The target is the Antitoxin SocA-like Panacea domain-containing protein from Bacillota.

Target sequence: MPYPLFDVVDWFLAKGSMTPKKLQKVLYYAYAWYLTFENEDAERIDRKLFDADFEAWVHGPVIPEIYDEFKHLGYSEIPKFRGTVAEFDPDTLDTLEQVWETYGKYNGNELESITHQESPWIKARDGYGPLDRCNEEITDRDMYICYASRLET

Starting minibinder sequence: MSVDEKGLTPEEREGLEKYKKKLKRSGKLIAENKNDPKYVKRLKKRNHLIYKSFKESFKDNPALEEFAEYYDKKVQAGDLDEVISLPN

In silico complex, binder last:
Amino acid sequence: MPYPLFDVVDWFLAKGSMTPKKLQKVLYYAYAWYLTFENEDAERIDRKLFDADFEAWVHGPVIPEIYDEFKHLGYSEIPKFRGTVAEFDPDTLDTLEQVWETYGKYNGNELESITHQESPWIKARDGYGPLDRCNEEITDRDMYICYASRLET
Amino acid sequence: MSVDEKGLTPEEREGLEKYKKKLKRSGKLIAENKNDPKYVKRLKKRNHLIYKSFKESFKDNPALEEFAEYYDKKVQAGDLDEVISLPN
Repeated sequence: MPYPLFDVVDWFLAKGSMTPKKLQKVLYYAYAWYLTFENEDAERIDRKLFDADFEAWVHGPVIPEIYDEFKHLGYSEIPKFRGTVAEFDPDTLDTLEQVWETYGKYNGNELESITHQESPWIKARDGYGPLDRCNEEITDRDMYICYASRLET
Repeated sequence: MSVDEKGLTPEEREGLEKYKKKLKRSGKLIAENKNDPKYVKRLKKRNHLIYKSFKESFKDNPALEEFAEYYDKKVQAGDLDEVISLPN
């Protein structure tokens, strides 16, 4: 059921080159919105876009595996993916396209600022100073609650 | 409901065209799957994000905001005939 993490990574990189920071944030938004669409209850999260943990780093949500993969680039952009993109079911593809439409116009710093204002990252950082290293998990439950509440208004 | 497209910027016109296509797709999928209420709920959630993203992008144009709100309400209520038949 979950897609391979790097199939989703390649999907976003097929849209164009981007910084590792931007990649992390569009992955976060895709994951969080997918959770919200595909599940009915914050207490029963059965469907995930991919299997990975987001940690509440200083500069917003981060998947450590993706950080490790691309940390050698520093501030440089990851090149556009030019290979064959994996198949996604039509509903998942619709979600990925909408996430890109909504968030893809922003740079990584703008996306970071948005995540800093959202309860999942803020709650995971409870007890930490703004520049403190933090590897606390941003939970699926908290993502669902935040993003589902946006649909109620 | 309709919008006078002659007064729209090129960006607004393109955005409206994309939104109409997504609305019609949502309406058709919901109508085709009315016997699967969990799936219908997911489709309605996704359409609501589509609506909020469009609303934010074009919040300076009240006619576009009113158009988007009208059709999102139709989708959420399951009043799909008007959504599916929306002219291009």

All structures are computed models, and the effects on binding are estimates that have not been tested by experiment.

## Design 1: Arg25Ala

If we introduce Arg25Ala into the binder, we see much looser predicted binding. Arg25, in helix 1, forms a salt bridge with target Asp94. Alanine has neither the charge nor the reach to keep it, which may be why the variant finds no reliable binding position. The starting design remains the parent sequence, the best so far and the basis for the next substitution.

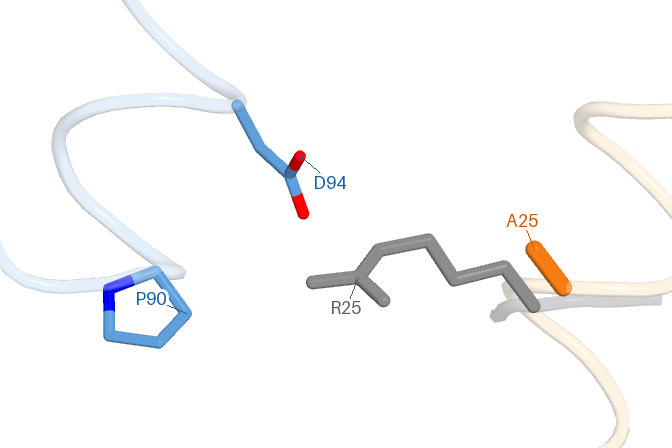
Arg25Ala beside target Pro90 and Asp94, with the old side chain gray, the new one orange and target residues blue. Here and below, any dashes link polar atoms that lie close in one sampled model; the text goes by what most predictions agree on, which may be fewer bonds.

## Design 2: Arg46Tyr and Leu49Gln

Upon substitution of Arg46Tyr and Leu49Gln, the complex is predicted to form far less readily. In binder helix 2, Arg46 pairs with target Asp91 and Asp94, while Leu49 rests against target Trp33, Phe37 and Gln98. The variant cannot be placed with confidence. Either the lost charge or a polar group facing the aromatic patch could be responsible.

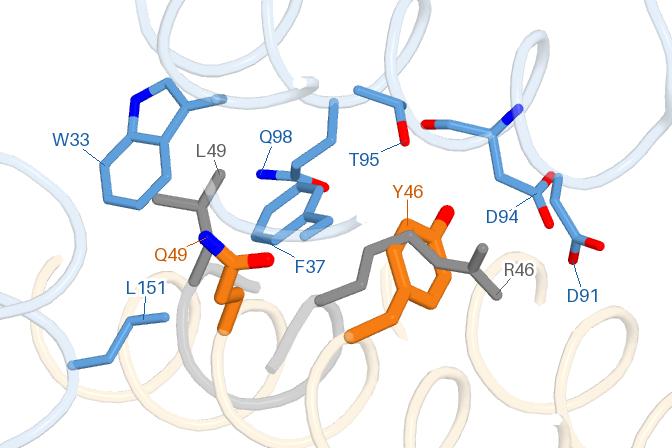
Arg46Tyr and Leu49Gln, overlaid on the parent's pose, with target Trp33, Phe37, Asp91 and Asp94.

## Design 3: Lys22Thr and Tyr39Lys

When introduced into this binder, Lys22Thr and Tyr39Lys severely impair predicted binding. In the parent sequence, Lys22 hydrogen bonds to target Gln98, and Tyr39 to target Asp91. Threonine is probably too short for the first bond, and lysine lacks the ring that positions the second, but the modelled complex is too uncertain to show either effect.

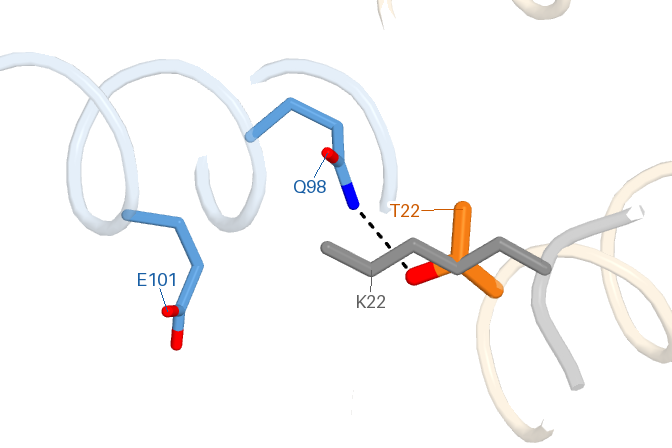
Lys22Thr with target Gln98 and Glu101.

## Design 4: Lys52Leu

If we introduce Lys52Leu, we see tighter predicted binding. Lys52 hydrogen bonds to the backbone of target Arg150 and to Thr153 at the target's C-terminus. Leucine gives up these bonds and lies against Arg150. Hydrogen bonds near a chain end often compete with water, so nonpolar contact may be worth more here. This design becomes the parent sequence.

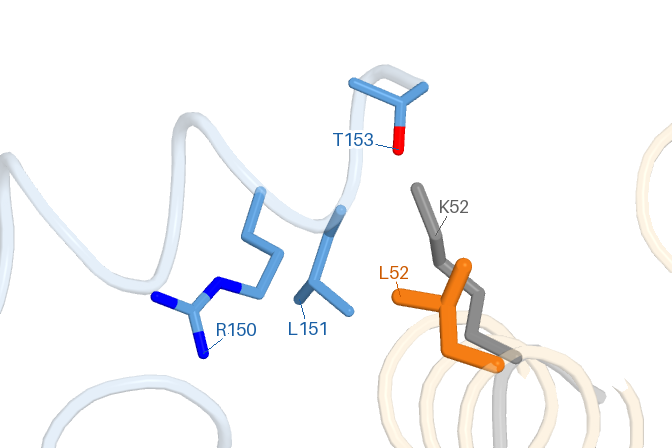
Lys52Leu with target Arg150, Leu151 and Thr153.

## Design 5: Arg42His and Leu52Val

With Arg42His and Leu52Val, the complex is expected to form far less readily. Binder Arg42 touches target Phe37 and forms a salt bridge with Glu38, while binder Leu52 meets target Arg150. Both replacements are shorter, and histidine is mostly uncharged, so both sites may suffer. No dependable binding arrangement emerges.

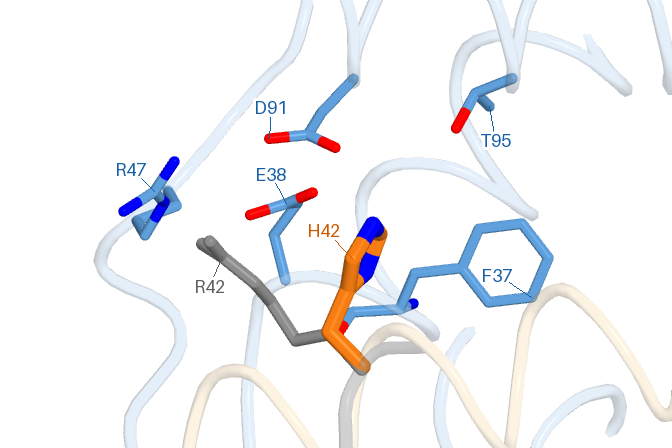
Arg42His, overlaid on the parent's pose, with target Phe37, Glu38 and Arg47.

## Design 6: Arg46Tyr and Ile50Asn

Introduced together, Arg46Tyr and Ile50Asn greatly impair predicted binding. Tyrosine cannot reproduce the salt bridges from Arg46 to target Asp91 and Asp94, and asparagine offers less nonpolar surface than Ile50 presents to target Gln98. The binder's placement is unresolved and, as in design 2, the second substitution prevents us from blaming tyrosine alone.

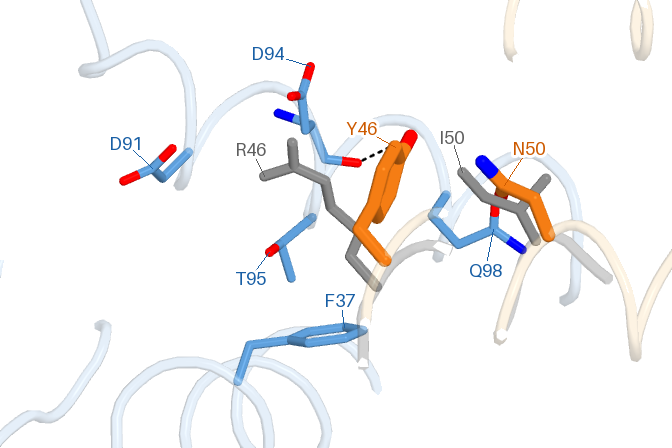
Arg46Tyr and Ile50Asn with target Phe37, Asp91, Asp94 and Gln98.

## Design 7: Lys38Tyr and Arg46Asn

If we introduce Lys38Tyr and Arg46Asn, modelled binding is much looser. Binder Lys38 lies against target Glu40, and Arg46 engages the target's two aspartates. Removing two positive charges from a face that meets acidic residues plausibly explains why the variant has no convincing fit.

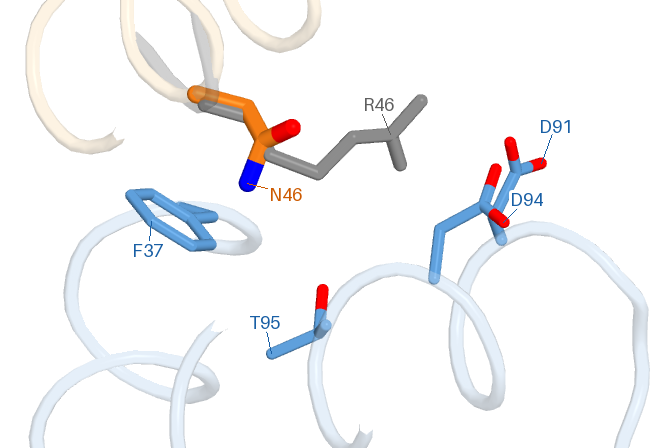
Arg46Asn, overlaid on the parent's pose, with target Phe37, Asp91 and Asp94.

## Design 8: Arg25Asn and Arg46Ser

Upon substitution of Arg25Asn and Arg46Ser, the complex is predicted to form far less readily. Both binder arginines form salt bridges with target Asp94. Their replacements are polar but short and neutral, and no trustworthy complex results, which suggests that polarity alone does not satisfy this acidic patch.

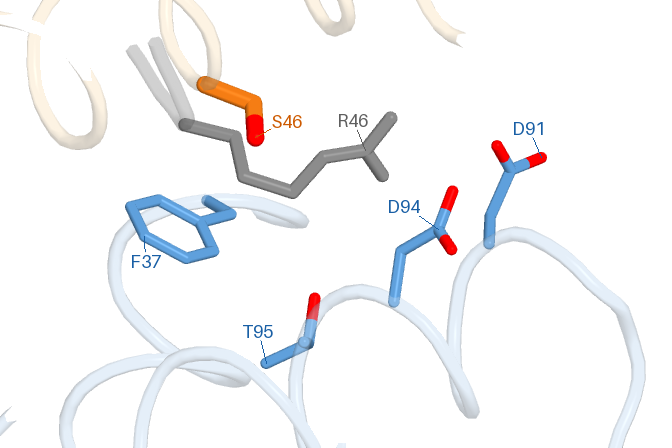
Arg46Ser, overlaid on the parent's pose, with target Phe37, Asp91 and Asp94.

## Design 9: Tyr39Phe and Leu52His

In this binder, Tyr39Phe and Leu52His strongly impair predicted binding. Phenylalanine keeps the ring of Tyr39 but lacks the hydroxyl for bonding to target Asp91. Histidine puts a polar ring where Leu52 meets target Arg150. The variant's contacts are uncertain, and the two effects cannot be separated.

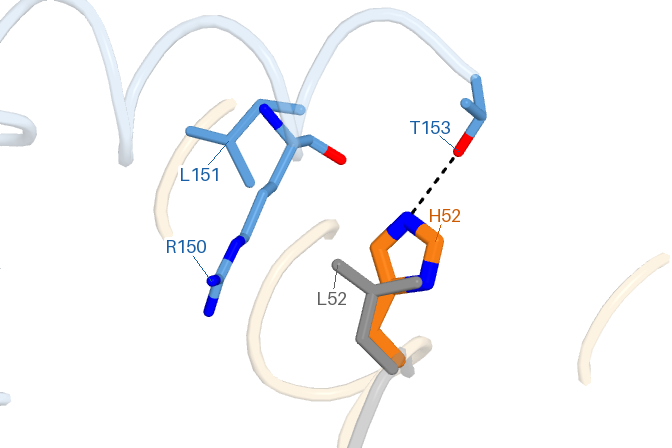
Leu52His with target Arg150, Leu151 and Thr153.

## Design 10: Tyr39Phe and Arg42Ile

If we introduce Tyr39Phe and Arg42Ile, we see much looser computed binding. The pair removes the binder groups that hydrogen bond to target Asp91 and form a salt bridge with target Glu38. No clear binding mode remains, so hydrophobic side chains appear not to compensate.

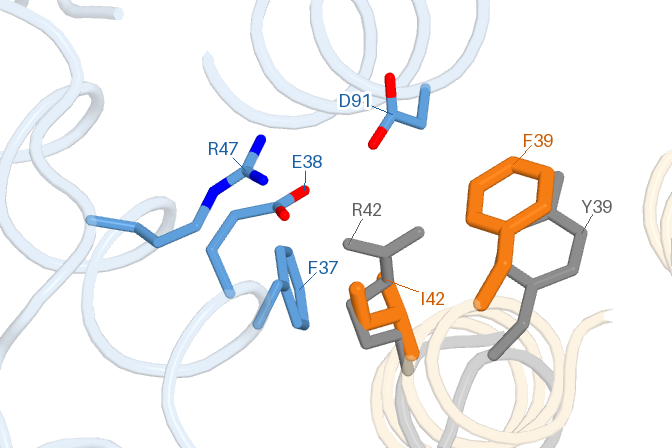
Arg42Ile and Tyr39Phe with target Phe37, Glu38, Arg47 and Asp91.

## Design 11: Arg42Glu

Upon the Arg42Glu substitution, the complex is predicted to form far less readily. Binder Arg42 sits near the like charge of target Arg47, which glutamate could in principle attract. However, the reversal also sets an acid against its former salt-bridge partner, target Glu38. The lack of a reliable complex suggests that complementing Glu38 matters more.

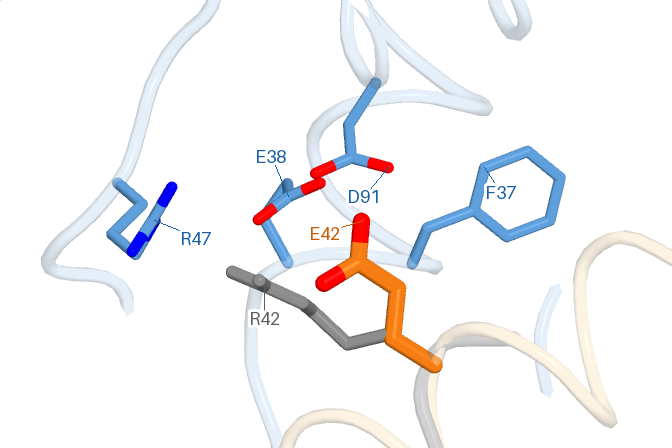
Arg42Glu, overlaid on the parent's pose, with target Phe37, Glu38, Arg47 and Asp91.

## Design 12: His48Arg and Gly78Ser

When introduced into this binder, His48Arg and Gly78Ser greatly improve predicted binding. Like histidine, Arg48 lies against target Leu151 and hydrogen bonds to the backbone of Leu151 and Thr153. Binder Leu52 gains contact with Leu151, while loop position 78 makes no lasting target contact with either residue.

Arginine's reach and charge may suit the target's C-terminal backbone, but these similar contacts do not explain so large a gain, and this design alone cannot assign the credit. Both substitutions join Lys52Leu in the parent sequence.

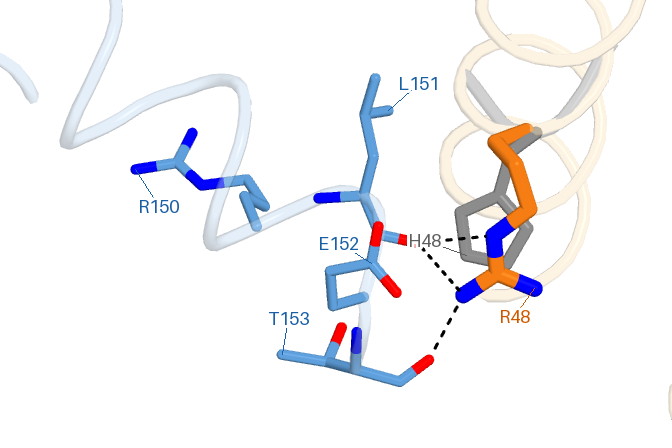
His48Arg with target Arg150, Leu151, Glu152 and Thr153.

## Design 13: Ser53Gln

If we introduce Ser53Gln, predicted binding becomes much looser. Ser53 hydrogen bonds to target Thr102, whereas glutamine only touches it. Binder Lys22 loses its hydrogen bond to target Gln98, Ile50 its contact with that residue, and Ser57 its hydrogen bond to target Lys105. New salt bridges to target Glu101 and Asp91 do not compensate. The larger side chain probably displaces a closely fitted stretch of helix.

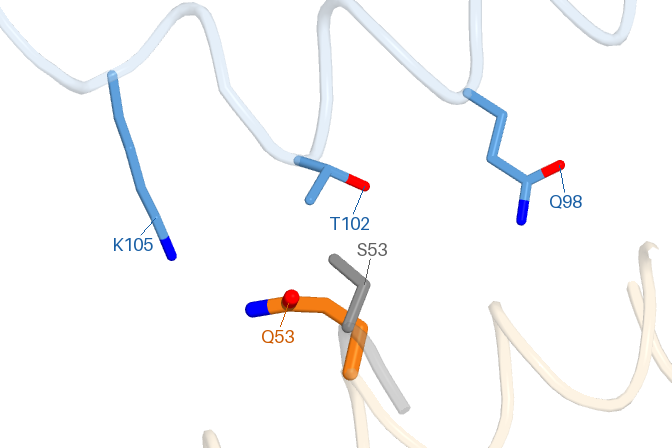
Ser53Gln with target Gln98, Thr102 and Lys105.

## Design 14: Lys22Ile

With Lys22Ile, the complex is expected to form far less readily. Isoleucine cannot make lysine's hydrogen bond to target Gln98 and only grazes that residue. Farther away, binder Lys38 leaves target Glu40 and Tyr39 loses its hydrogen bond to target Asp91, although Arg42 gains a salt bridge there. Lys22 may therefore help hold the wider interface in register.

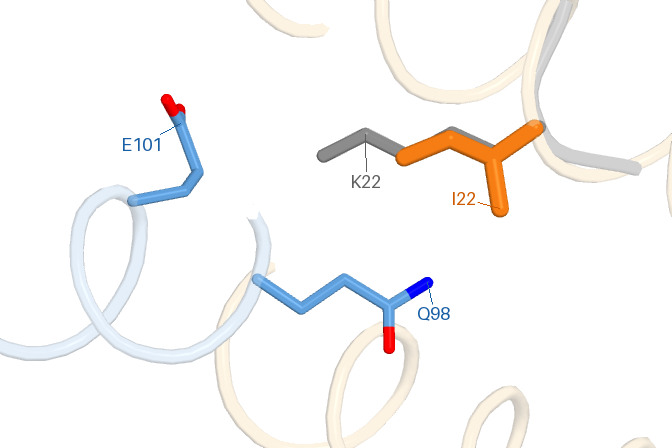
Lys22Ile with target Gln98 and Glu101.

## Design 15: Leu23Ala and Ser78Gly

Introduced together, Leu23Ala and Ser78Gly have essentially no effect on predicted binding. Neither binder position keeps up contact with the target, before or after. Restoring Gly78 at no apparent cost points to Arg48 as the source of the gain in design 12, provided Leu23Ala masks nothing. The parent sequence stays unchanged, with Leu23 and Ser78.

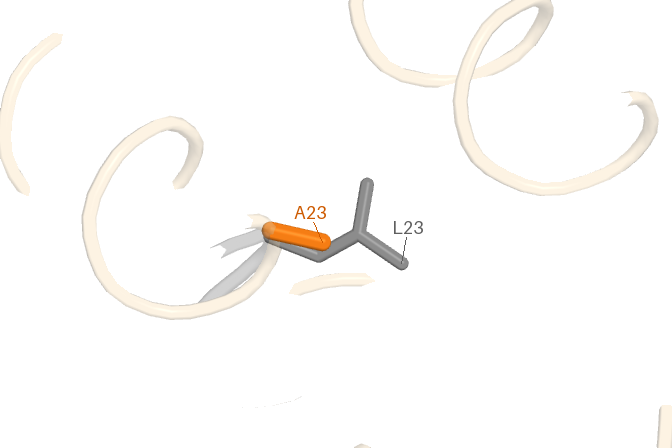
Leu23Ala, with no target residue near enough to be drawn.

## Design 16: Leu49Ile and Ser57Tyr

If we introduce Leu49Ile and Ser57Tyr, we see much looser predicted binding. Binder Leu49 fits against target Trp33 and Phe37, and Ser57 hydrogen bonds to target Lys105. Isoleucine branches closer to the backbone than leucine, and tyrosine is far bulkier than serine. Either could spoil the fit, but there is no dependable structure to tell us which.

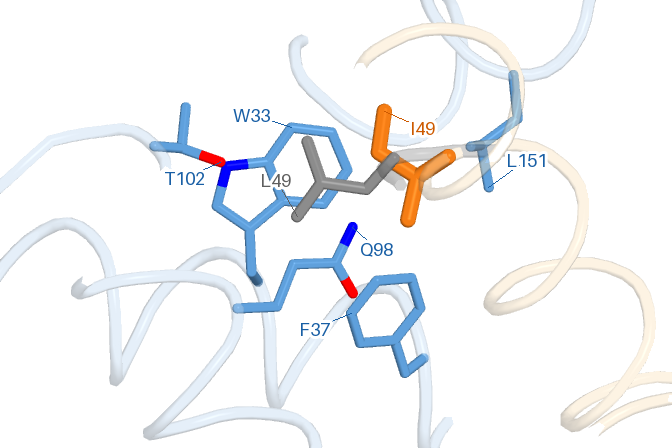
Leu49Ile with target Trp33, Phe37, Gln98, Thr102 and Leu151.

## Design 17: Arg25Val

Upon the Arg25Val substitution, the complex is predicted to form less readily. The salt bridge with target Asp94 disappears, and valine makes no persistent contact in its place. The penalty is milder than for alanine in design 1, but the parent sequences differ, so we cannot conclude that valine suits the site better.

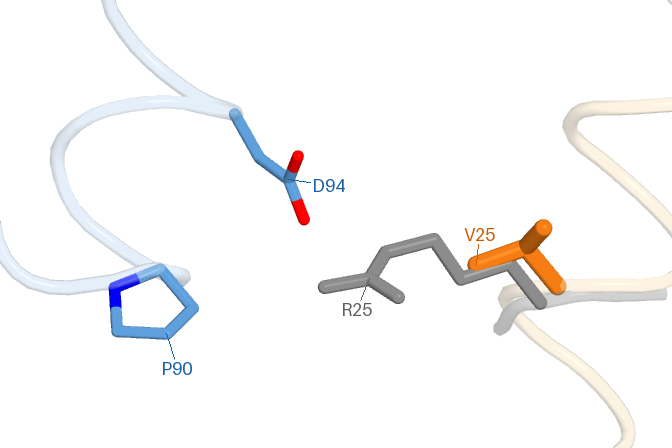
Arg25Val with target Pro90 and Asp94.

## Design 18: Tyr39Ile and Arg48Phe

When introduced into this binder, Tyr39Ile and Arg48Phe severely impair predicted binding. Ile39 loses tyrosine's hold on target Asp91. Phe48 rests against target Arg150 and Leu151 without arginine's hydrogen bonds to the backbone, and binder Leu52 parts from Leu151. New contacts elsewhere, including salt bridges to target Glu101 and Asp91, seem unable to offset these losses. Neither substitution is kept.

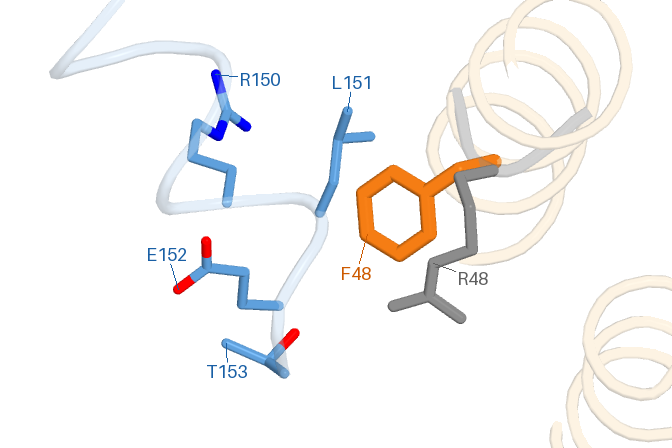
Arg48Phe with target Arg150, Leu151, Glu152 and Thr153.

## What the predictions favor

The best sequence overall is design 12, which carries His48Arg, Lys52Leu and Gly78Ser and is predicted to bind far better than the start.

Final sequence: MSVDEKGLTPEEREGLEKYKKKLKRSGKLIAENKNDPKYVKRLKKRNRLIYLSFKESFKDNPALEEFAEYYDKKVQASDLDEVISLPN

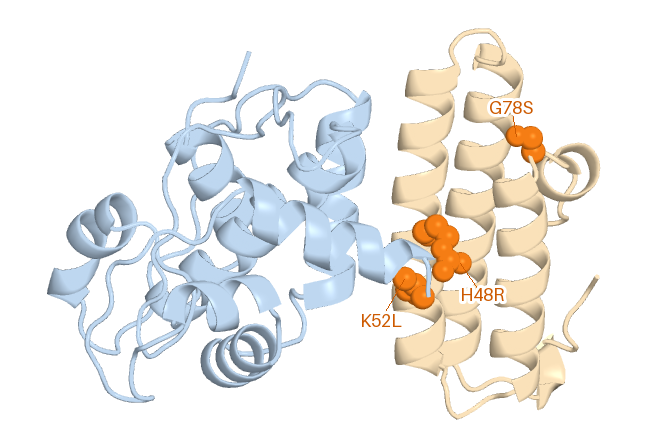
The final complex, with the target pale blue, the binder pale orange and side chains that differ from the start as orange spheres.

The predictions favor long, positively charged side chains opposite the target's acidic surface: binder Arg25 for Asp94, Arg46 for Asp91 and Asp94, and Arg42 for Glu38. Hydrogen bonds support them, from binder Lys22 to target Gln98 and from a small Ser53 to target Thr102. Binder Tyr39 and Ser57 appear to do the same for target Asp91 and Lys105, while Leu49 covers the target's Trp33 and Phe37. The evidence for positions 39, 46, 49 and 57 is less direct, since they change only in paired substitutions.

At the target's C-terminus, the favored combination is binder Arg48, donating hydrogen bonds to the backbone, and a nonpolar Leu52 against Arg150 and Leu151. Binder positions 23 and 78 seem tolerant of the changes tried. The predictions argue against removing or reversing the positive charges that face the acidic residues, putting hydrophobic side chains in place of the hydrogen bond donors at positions 22, 39 and 48, and adding bulk at position 53.